User: The target is a GyrI-like domain-containing protein from Bacillaceae, possibly just one domain of it, and the binder is a nanobody.

Target sequence: MSYDILTLAAYRAIGLKWEGTFSEIVPNLKNVIQQMEDRADELEHKINSNIQLGLSYHTIENGFVHYAVYEVSEEQEIPDGMMEIKVPERTYV

Starting nanobody: QVQLQESGGGLVQPGGSLRLSCAASGSTDGIFFRGWYRQPPGKQREWVATILNDGGPPYADSVKGRFAISRDNAKNTVYLQMNDLKPEDTAVYYCNAFARGALSWGQGTQVTVSS

Here is the predicted structure of the unmutated complex.
């Protein structure tokens, strides 16, 4: 038998935030995801420039928050309208 | 990369009931939510209900108390139990799933409520 105990290191990401209701998903979320892809070259030090991360959180009763971001290796100047997110170390079983 | 397959639509009289099913396959790890939307004739697609991993499922005001969304994780299937159906519930019903920044849709199933 094996089971996975997985600790993922904390990481830093930069990108765009979308917040909205489940009624607003189409088309608004897709537009933000596309906007982040279009603006990806504004970021330096991307760990993998081919991979946009999607971080979603159920913080609104009838909706959610989605971060369309790229993982970066260093602090840097944050482009207009973007934000930095620091995702803490997590352990998975 | 999530594939969704709907079933259970049909013709029903006012006051009747139907249960829709939405089976998911493919890369189902990381699904953040699944839900139901509908598109009435001549109208835009509108939200019906969502099921997440936490809390109770939210519903659109127009269906509260009549519709219930549920899931069977062993079958990777989400259901929409529709009771006390009304003519205004007539629509194509679509299930969806949101995973890894992508929104996947089923092909839709027709529900017609008519005397």
């Amino acid at each position: 038998m094996s089971y996975d105990i997985l600790t993922l290191a904390a990481y830093r990401a930069i990108g765009l935030k979308w917040e909205g209701t489940f009624s607003e998903i189409v088309p608004n979320l897709k537009n933000v995801i596309q906007q982040m892809e279009d603006r990806a070259d504004e970021l330096e030090h991307k760990i993998n420039s081919n991979i946009q991360l999607g971080l979603s959180y159920h913080t609104i009763e009838n909706g959610f928050v989605h971060y369309a971001v790229y993982e970066v290796s260093e602090e840097q100047e944050i482009p207009d309208g973007m934000m930095e997110i620091k995702v803490p170390e997590r352990t998975y079983v | 990369q999530v594939q969704l397959q709907e079933s259970g639509g049909g013709l029903v009289q006012p006051g009747g009931s139907l249960r829709l099913s939405c089976a998911a396959s493919g890369s189902t790890d990381g699904i953040f939510f699944r839900g139901w939307y509908r598109q009435p004739p001549g109208k835009q697609r509108e939200w019906v209900a969502t099921i997440l991993n936490d809390g109770g499922p939210p519903y659109a005001d127009s269906v509260k108390g009549r519709f219930a969304i549920s899931r069977d994780n062993a079958k990777n299937t989400v259901y929409l139990q529709m009771n006390d159906l009304k003519p205004e519930d007539t629509a194509v019903y679509y299930c969806n799933a949101f995973a890894r920044g992508a929104l996947s849709w089923g092909q839709g199933t027709q529900v017609t409520v008519s005397s």

Where do they meet?

Advisor: The site spans helices, strands and loops. Target F22 is surrounded by binder F33, W47, T50, L52 and P58, and its backbone hydrogen-bonds to binder Y37. Target F64 meets binder F32, F33 and F98. Numbering is sequential along each chain, not by an antibody scheme. Every structure and binding effect here is computed, not measured.

User: Does the swap P58N render the binder less effective?

Advisor: Yes, it is predicted to be less effective. In CDR2, proline rests against target F22 and N62. Asparagine keeps only F22, and binder L52 loses that ring too. Proline's rigidity may help hold this stretch in place.

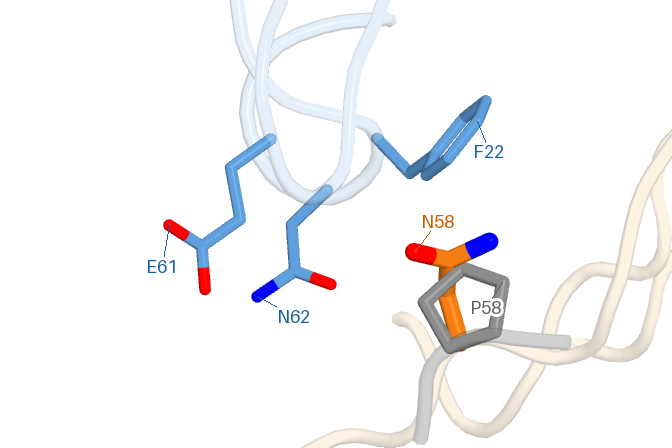
P58N near target F22, E61 and N62, with the old side chain gray, the new one orange and target residues blue. Only one of the repeated predictions is pictured each time, with dashes for its possible hydrogen bonds; a bond that most other predictions lack is treated as absent in the text.

User: Predict the outcome of T50W/F98L on complex formation.

Advisor: It is predicted to be strongly disfavoured. T50 in CDR2 touches target F22, and F98 in CDR3 touches target L29 and F64. The variant has no reliable placement. Tryptophan may be too bulky, but this step cannot separate the swaps.

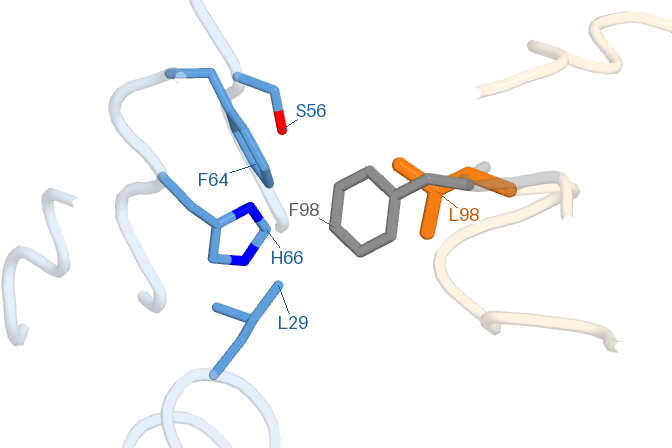
F98L, overlaid on the earlier pose, near target L29, F64 and H66.

User: If the binder carried L52Y/D54N, would binding get stronger?

Advisor: No, it is predicted to weaken greatly. In the current lead's CDR2, L52 lies against target F22 and H58, and D54 hydrogen-bonds to that histidine. Added bulk or lost charge could matter, but the variant's position is too uncertain to tell.

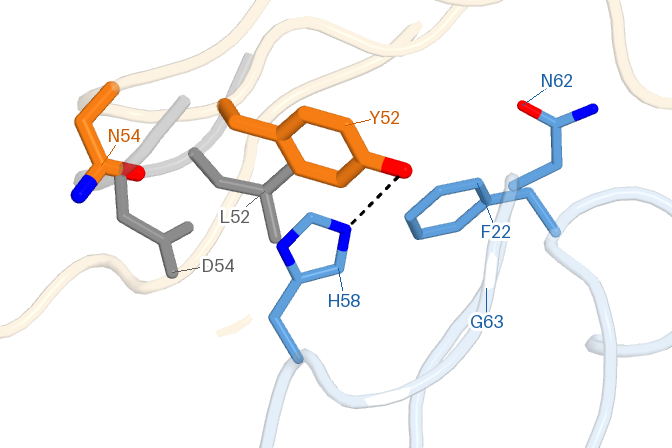
L52Y/D54N near target F22, H58 and N62.

User: Would you expect L52W to help the binder engage?

Advisor: No, it is expected to hinder engagement. No dependable arrangement emerges, so it is only an inference that the large indole fits poorly where leucine meets target F22 and H58.

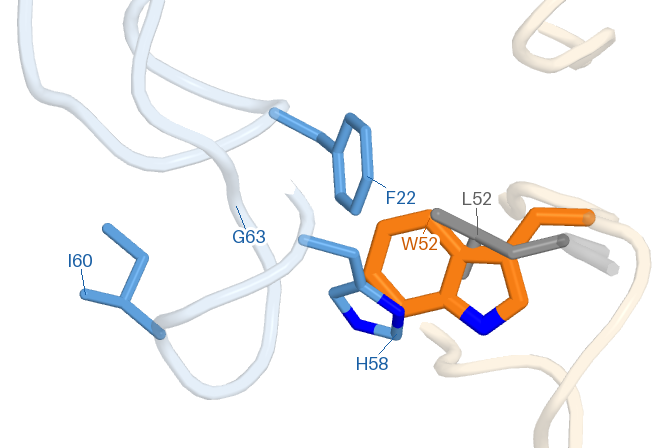
L52W near target F22, H58 and I60.

User: Does F32Y make the binder less effective?

Advisor: Yes, far less, by prediction. F32 in CDR1 lies along target S56, Y57, H58 and F64. Tyrosine adds only a hydroxyl, which may lack room or a polar partner, though the variant cannot be placed reliably.

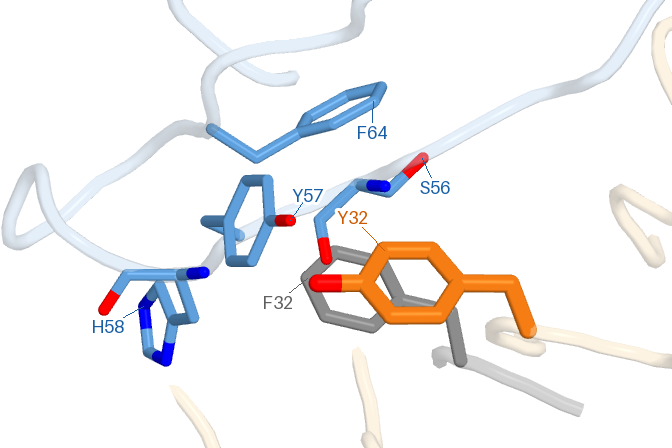
F32Y beside target S56, Y57, H58 and F64.

User: What does G101N do to complex formation?

Advisor: Complex formation is predicted to be strongly favoured. This CDR3 glycine only grazes target I33 and H66. Asparagine settles against target I33 and G54 and hydrogen-bonds to target Q52 and H66. Its amide, both donor and acceptor, seems well suited to these polar partners. This variant becomes the current lead.

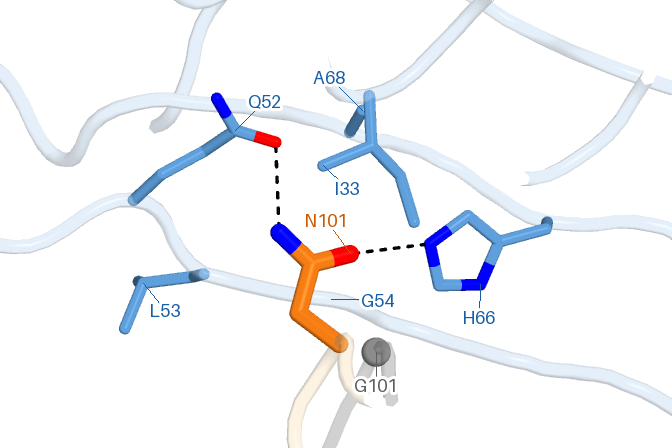
G101N among target I33, Q52, G54 and H66.

User: With G56N/F98L added, would binding get stronger?

Advisor: Yes, predicted binding strengthens, and both swaps are carried forward. Position 56 in CDR2 has no lasting target contact either way. L98 keeps target L29 and F64 but gives up I33 and H66, which F98 reaches in the G101N design. Binder Y37 loses target I25, and binder D54 its hydrogen bond. These losses do not explain the gain, and neither swap can be credited alone.

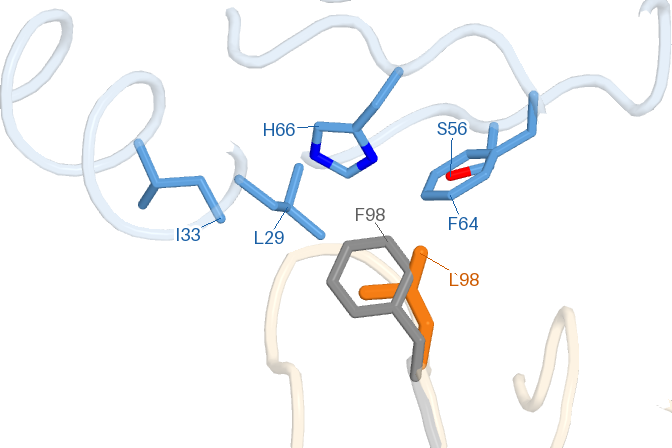
F98L near target L29, I33, F64 and H66.

User: Should F33M/D54L help engagement?

Advisor: No, it is expected to hinder it badly. Methionine in CDR1 retains F33's target partners, F22, I25 and F64, while L54 loses aspartate's faint touch on target H58. Binder Y37 gains target I25, but it and binder L52 stop leaning on target F22. Looser packing there may contribute.

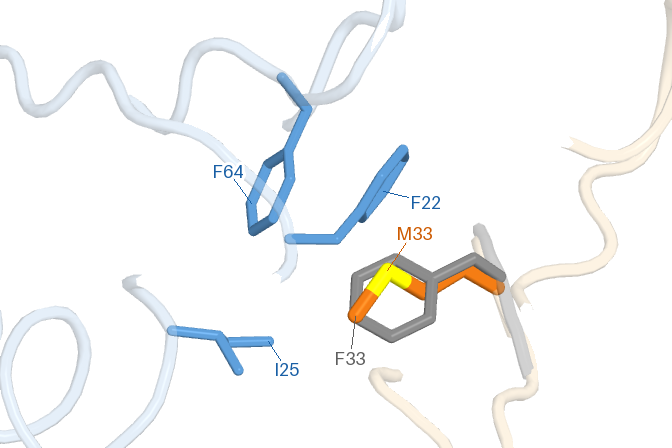
F33M beside target F22, I25 and F64.

User: Does F33L/N101H render the binder less effective?

Advisor: Yes, it is predicted to be much less effective. The swaps replace the ring against target F22, I25 and F64 and the amide bonded to target Q52 and H66. Either loss could matter, and there is no trustworthy pose to consult.

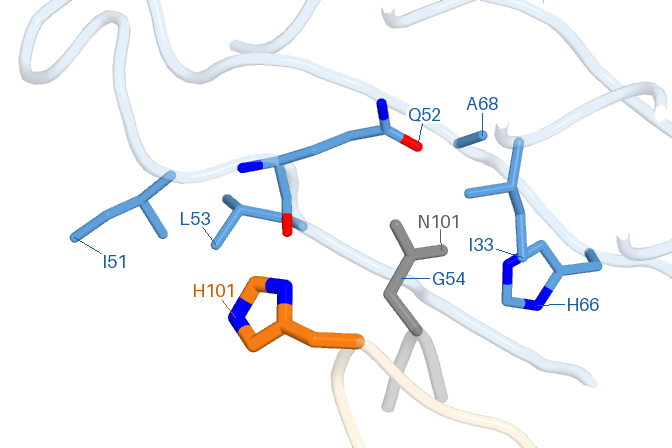
N101H, overlaid on the earlier pose, near target I33, Q52 and H66.

User: Predict how L52W affects complex formation in the current lead.

Advisor: It is predicted to be strongly disfavoured. Tryptophan keeps target F22 and H58, adds S56, Y57 and F64, and hydrogen-bonds to H58. However, binder F32 trades target Y57, H58 and F64 for G54 and L55. The indole appears to take F32's place, so its extra contacts come at a neighbour's expense.

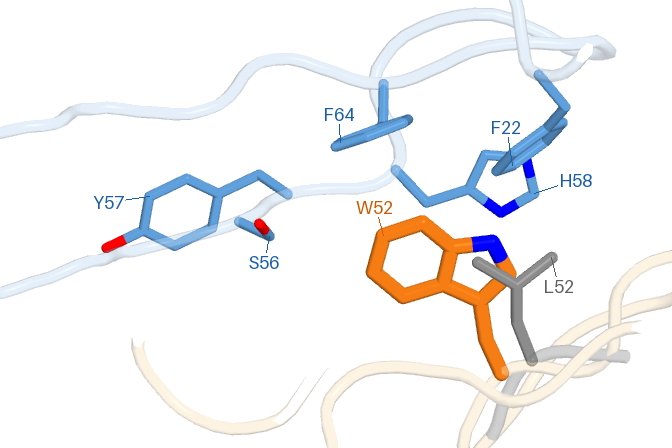
L52W among target F22, S56, Y57, H58 and F64.

User: If the binder carried F32M/R100D, would it bind more strongly?

Advisor: No, modelled binding weakens sharply. Of F32's partners, methionine merely brushes target S56. Position 100 in CDR3 stays marginal as its charge reverses, and binder Y37 and L52 lose their packing against target F22. The missing ring is a plausible cause, though not isolated here.

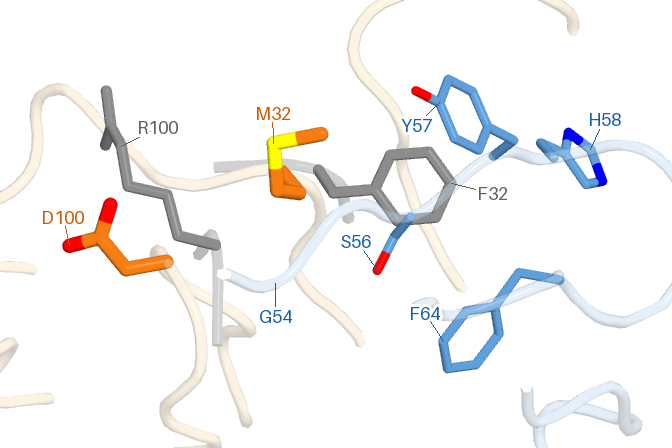
F32M/R100D near target G54, S56, Y57, H58 and F64.

User: Would you expect T50I/D54F to help engagement?

Advisor: No, the prediction is that it hinders. Isoleucine touches target F22 as threonine does, but binder L52 loses that contact. F54 finds no steady partner where aspartate skims target H58, so the added hydrophobic surface seems to buy nothing.

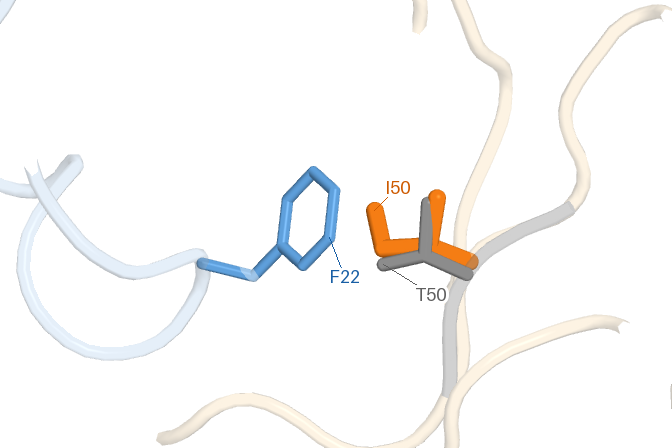
T50I beside target F22.

User: Does T50M leave the binder less effective?

Advisor: Yes, far less effective in the prediction. Methionine reaches beyond target F22 to F64, and the binder shifts. Its F32 leaves target S56, Y57 and H58 for I33, G54 and H66. The longer side chain probably cannot fit the original arrangement.

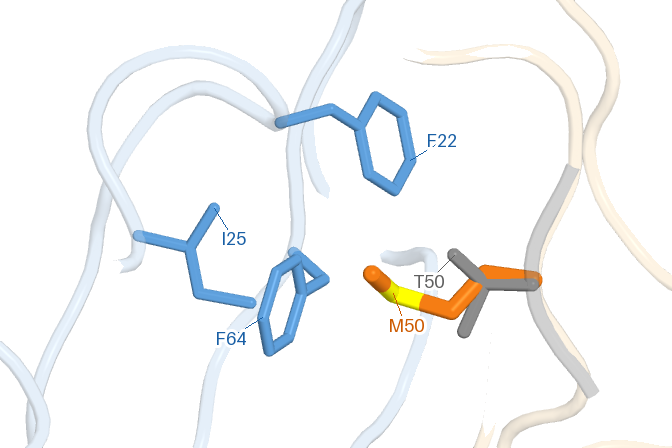
T50M, with the old binder overlaid on the new pose, near target F22, I25 and F64.

User: How does F32R/L52T affect complex formation?

Advisor: It is predicted to be heavily disfavoured. The swaps put a charge where a ring meets target S56 through H58 and F64, and shorten the side chain touching target F22 and H58. Both could erode nonpolar packing, but the new geometry is unresolved.

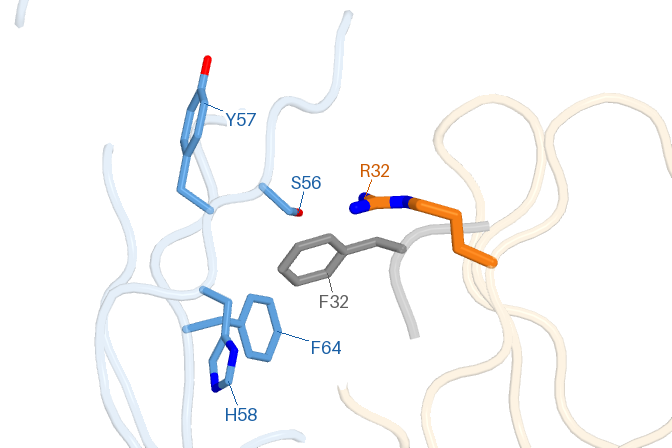
F32R, overlaid on the earlier pose, near target S56, Y57, H58 and F64.

User: Would F33L alone make binding stronger?

Advisor: No, computed binding is much weaker. Leucine still meets target F22 and F64 but no longer I25. Since the methionine variant keeps those partners and also fares badly, a flat aromatic ring may matter beyond simple reach.

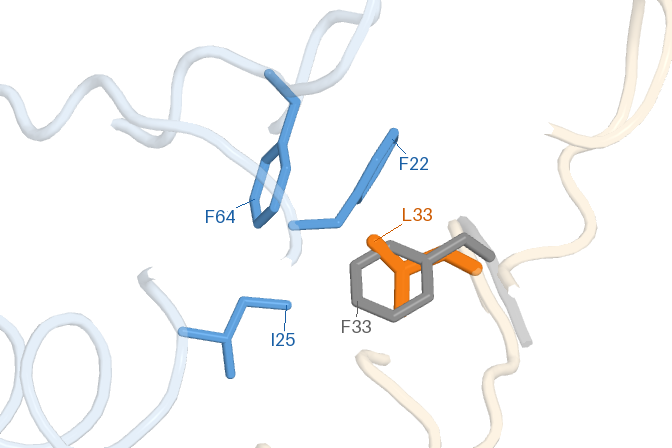
F33L beside target F22, I25 and F64.

User: Would F32V help the binder engage?

Advisor: No, it is expected to hinder engagement severely. Valine retains only target H58, losing S56, Y57 and F64. Binder Y37, L98 and N101 also lose packing against target F22, L29 and I33 respectively, suggesting that F32 steadies the wider interface.

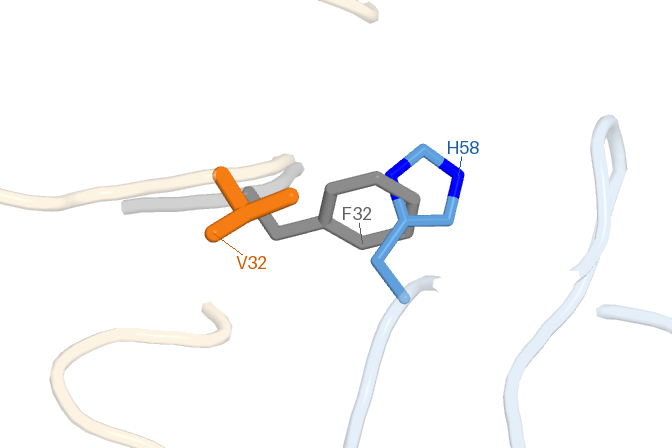
F32V, with the old binder overlaid on the new pose, beside target H58.

User: Does R100G render the binder less effective?

Advisor: No, it is predicted to be more effective, and the swap joins the current lead. Arginine only skims target G54, S56 and H66, and glycine skims G54 and H66. Binder N101 loses contact with target L53 and G54. The contacts do not explain the gain, though glycine's flexibility might ease the loop.

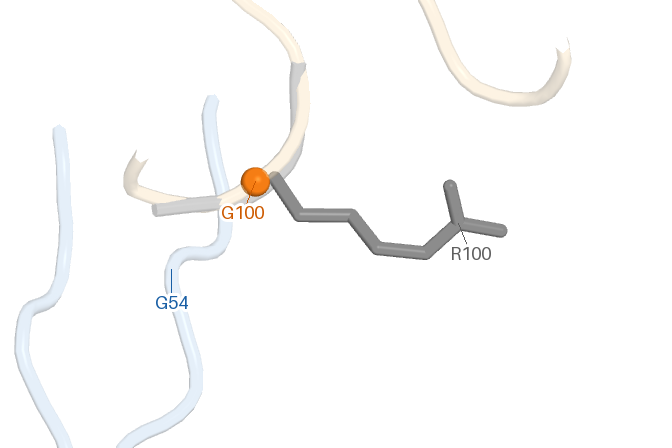
R100G beside target G54.

User: Predict the outcome of L52H/N101I on complex formation.

Advisor: It is predicted to be disfavoured. Histidine keeps target H58 but loses F22. Isoleucine touches target I33 and Q52, but its hydrocarbon side chain cannot make asparagine's hydrogen bonds to target Q52 and H66. Either swap may be responsible.

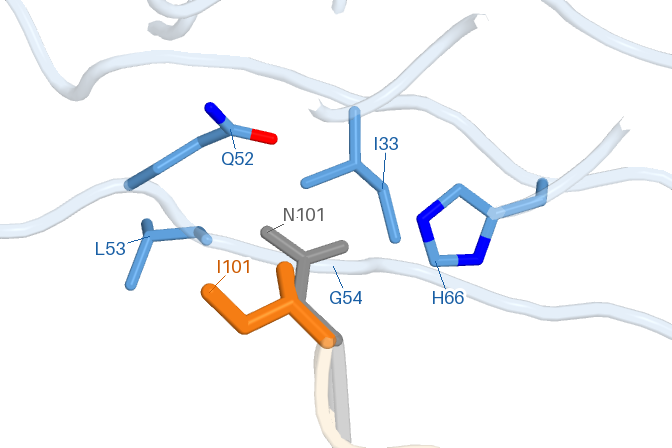
N101I among target I33, Q52 and H66.

User: Which design comes out best overall?

Advisor: The one carrying G56N/F98L/R100G/G101N, predicted to bind far better than the start, with a confidently modelled interface.

Its sequence: QVQLQESGGGLVQPGGSLRLSCAASGSTDGIFFRGWYRQPPGKQREWVATILNDGNPPYADSVKGRFAISRDNAKNTVYLQMNDLKPEDTAVYYCNALAGNALSWGQGTQVTVSS

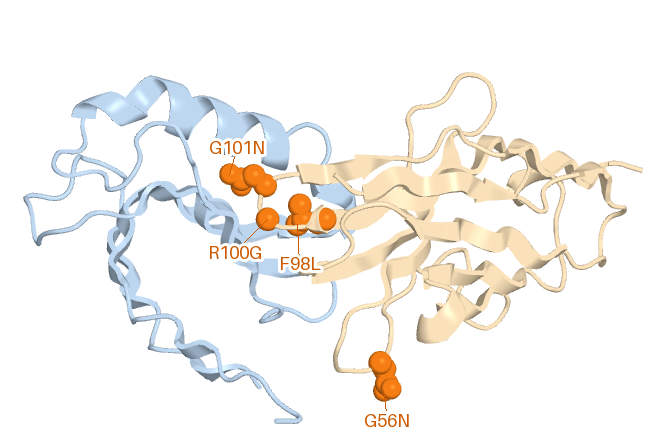
The whole final complex, with the target pale blue, the binder pale orange and side chains that differ from the start as orange spheres.

User: What does this target want from a binder?

Advisor: The predictions favour an aromatic core with polar contacts beside it. Binder positions 32 and 33 prefer phenylalanine, the former along target S56, Y57, H58 and F64, the latter against target F22 and F64. Around target F22, they favour compact T50, medium-sized nonpolar L52 and rigid P58. Framework Y37 and W47 also meet that residue, though no swap tests them.

At binder 101 they favour asparagine, hydrogen-bonding to target Q52 and H66, and at 100 glycine over arginine. Leucine at 98 appears sufficient against target L29 and F64. Binder D54 offers target H58 a hydrogen bond, although its value is never isolated.

They argue against replacing either CDR1 phenylalanine, even with tyrosine at 32, and against bulk at 50 or 52, where a side chain can gain contacts of its own while dislodging F32.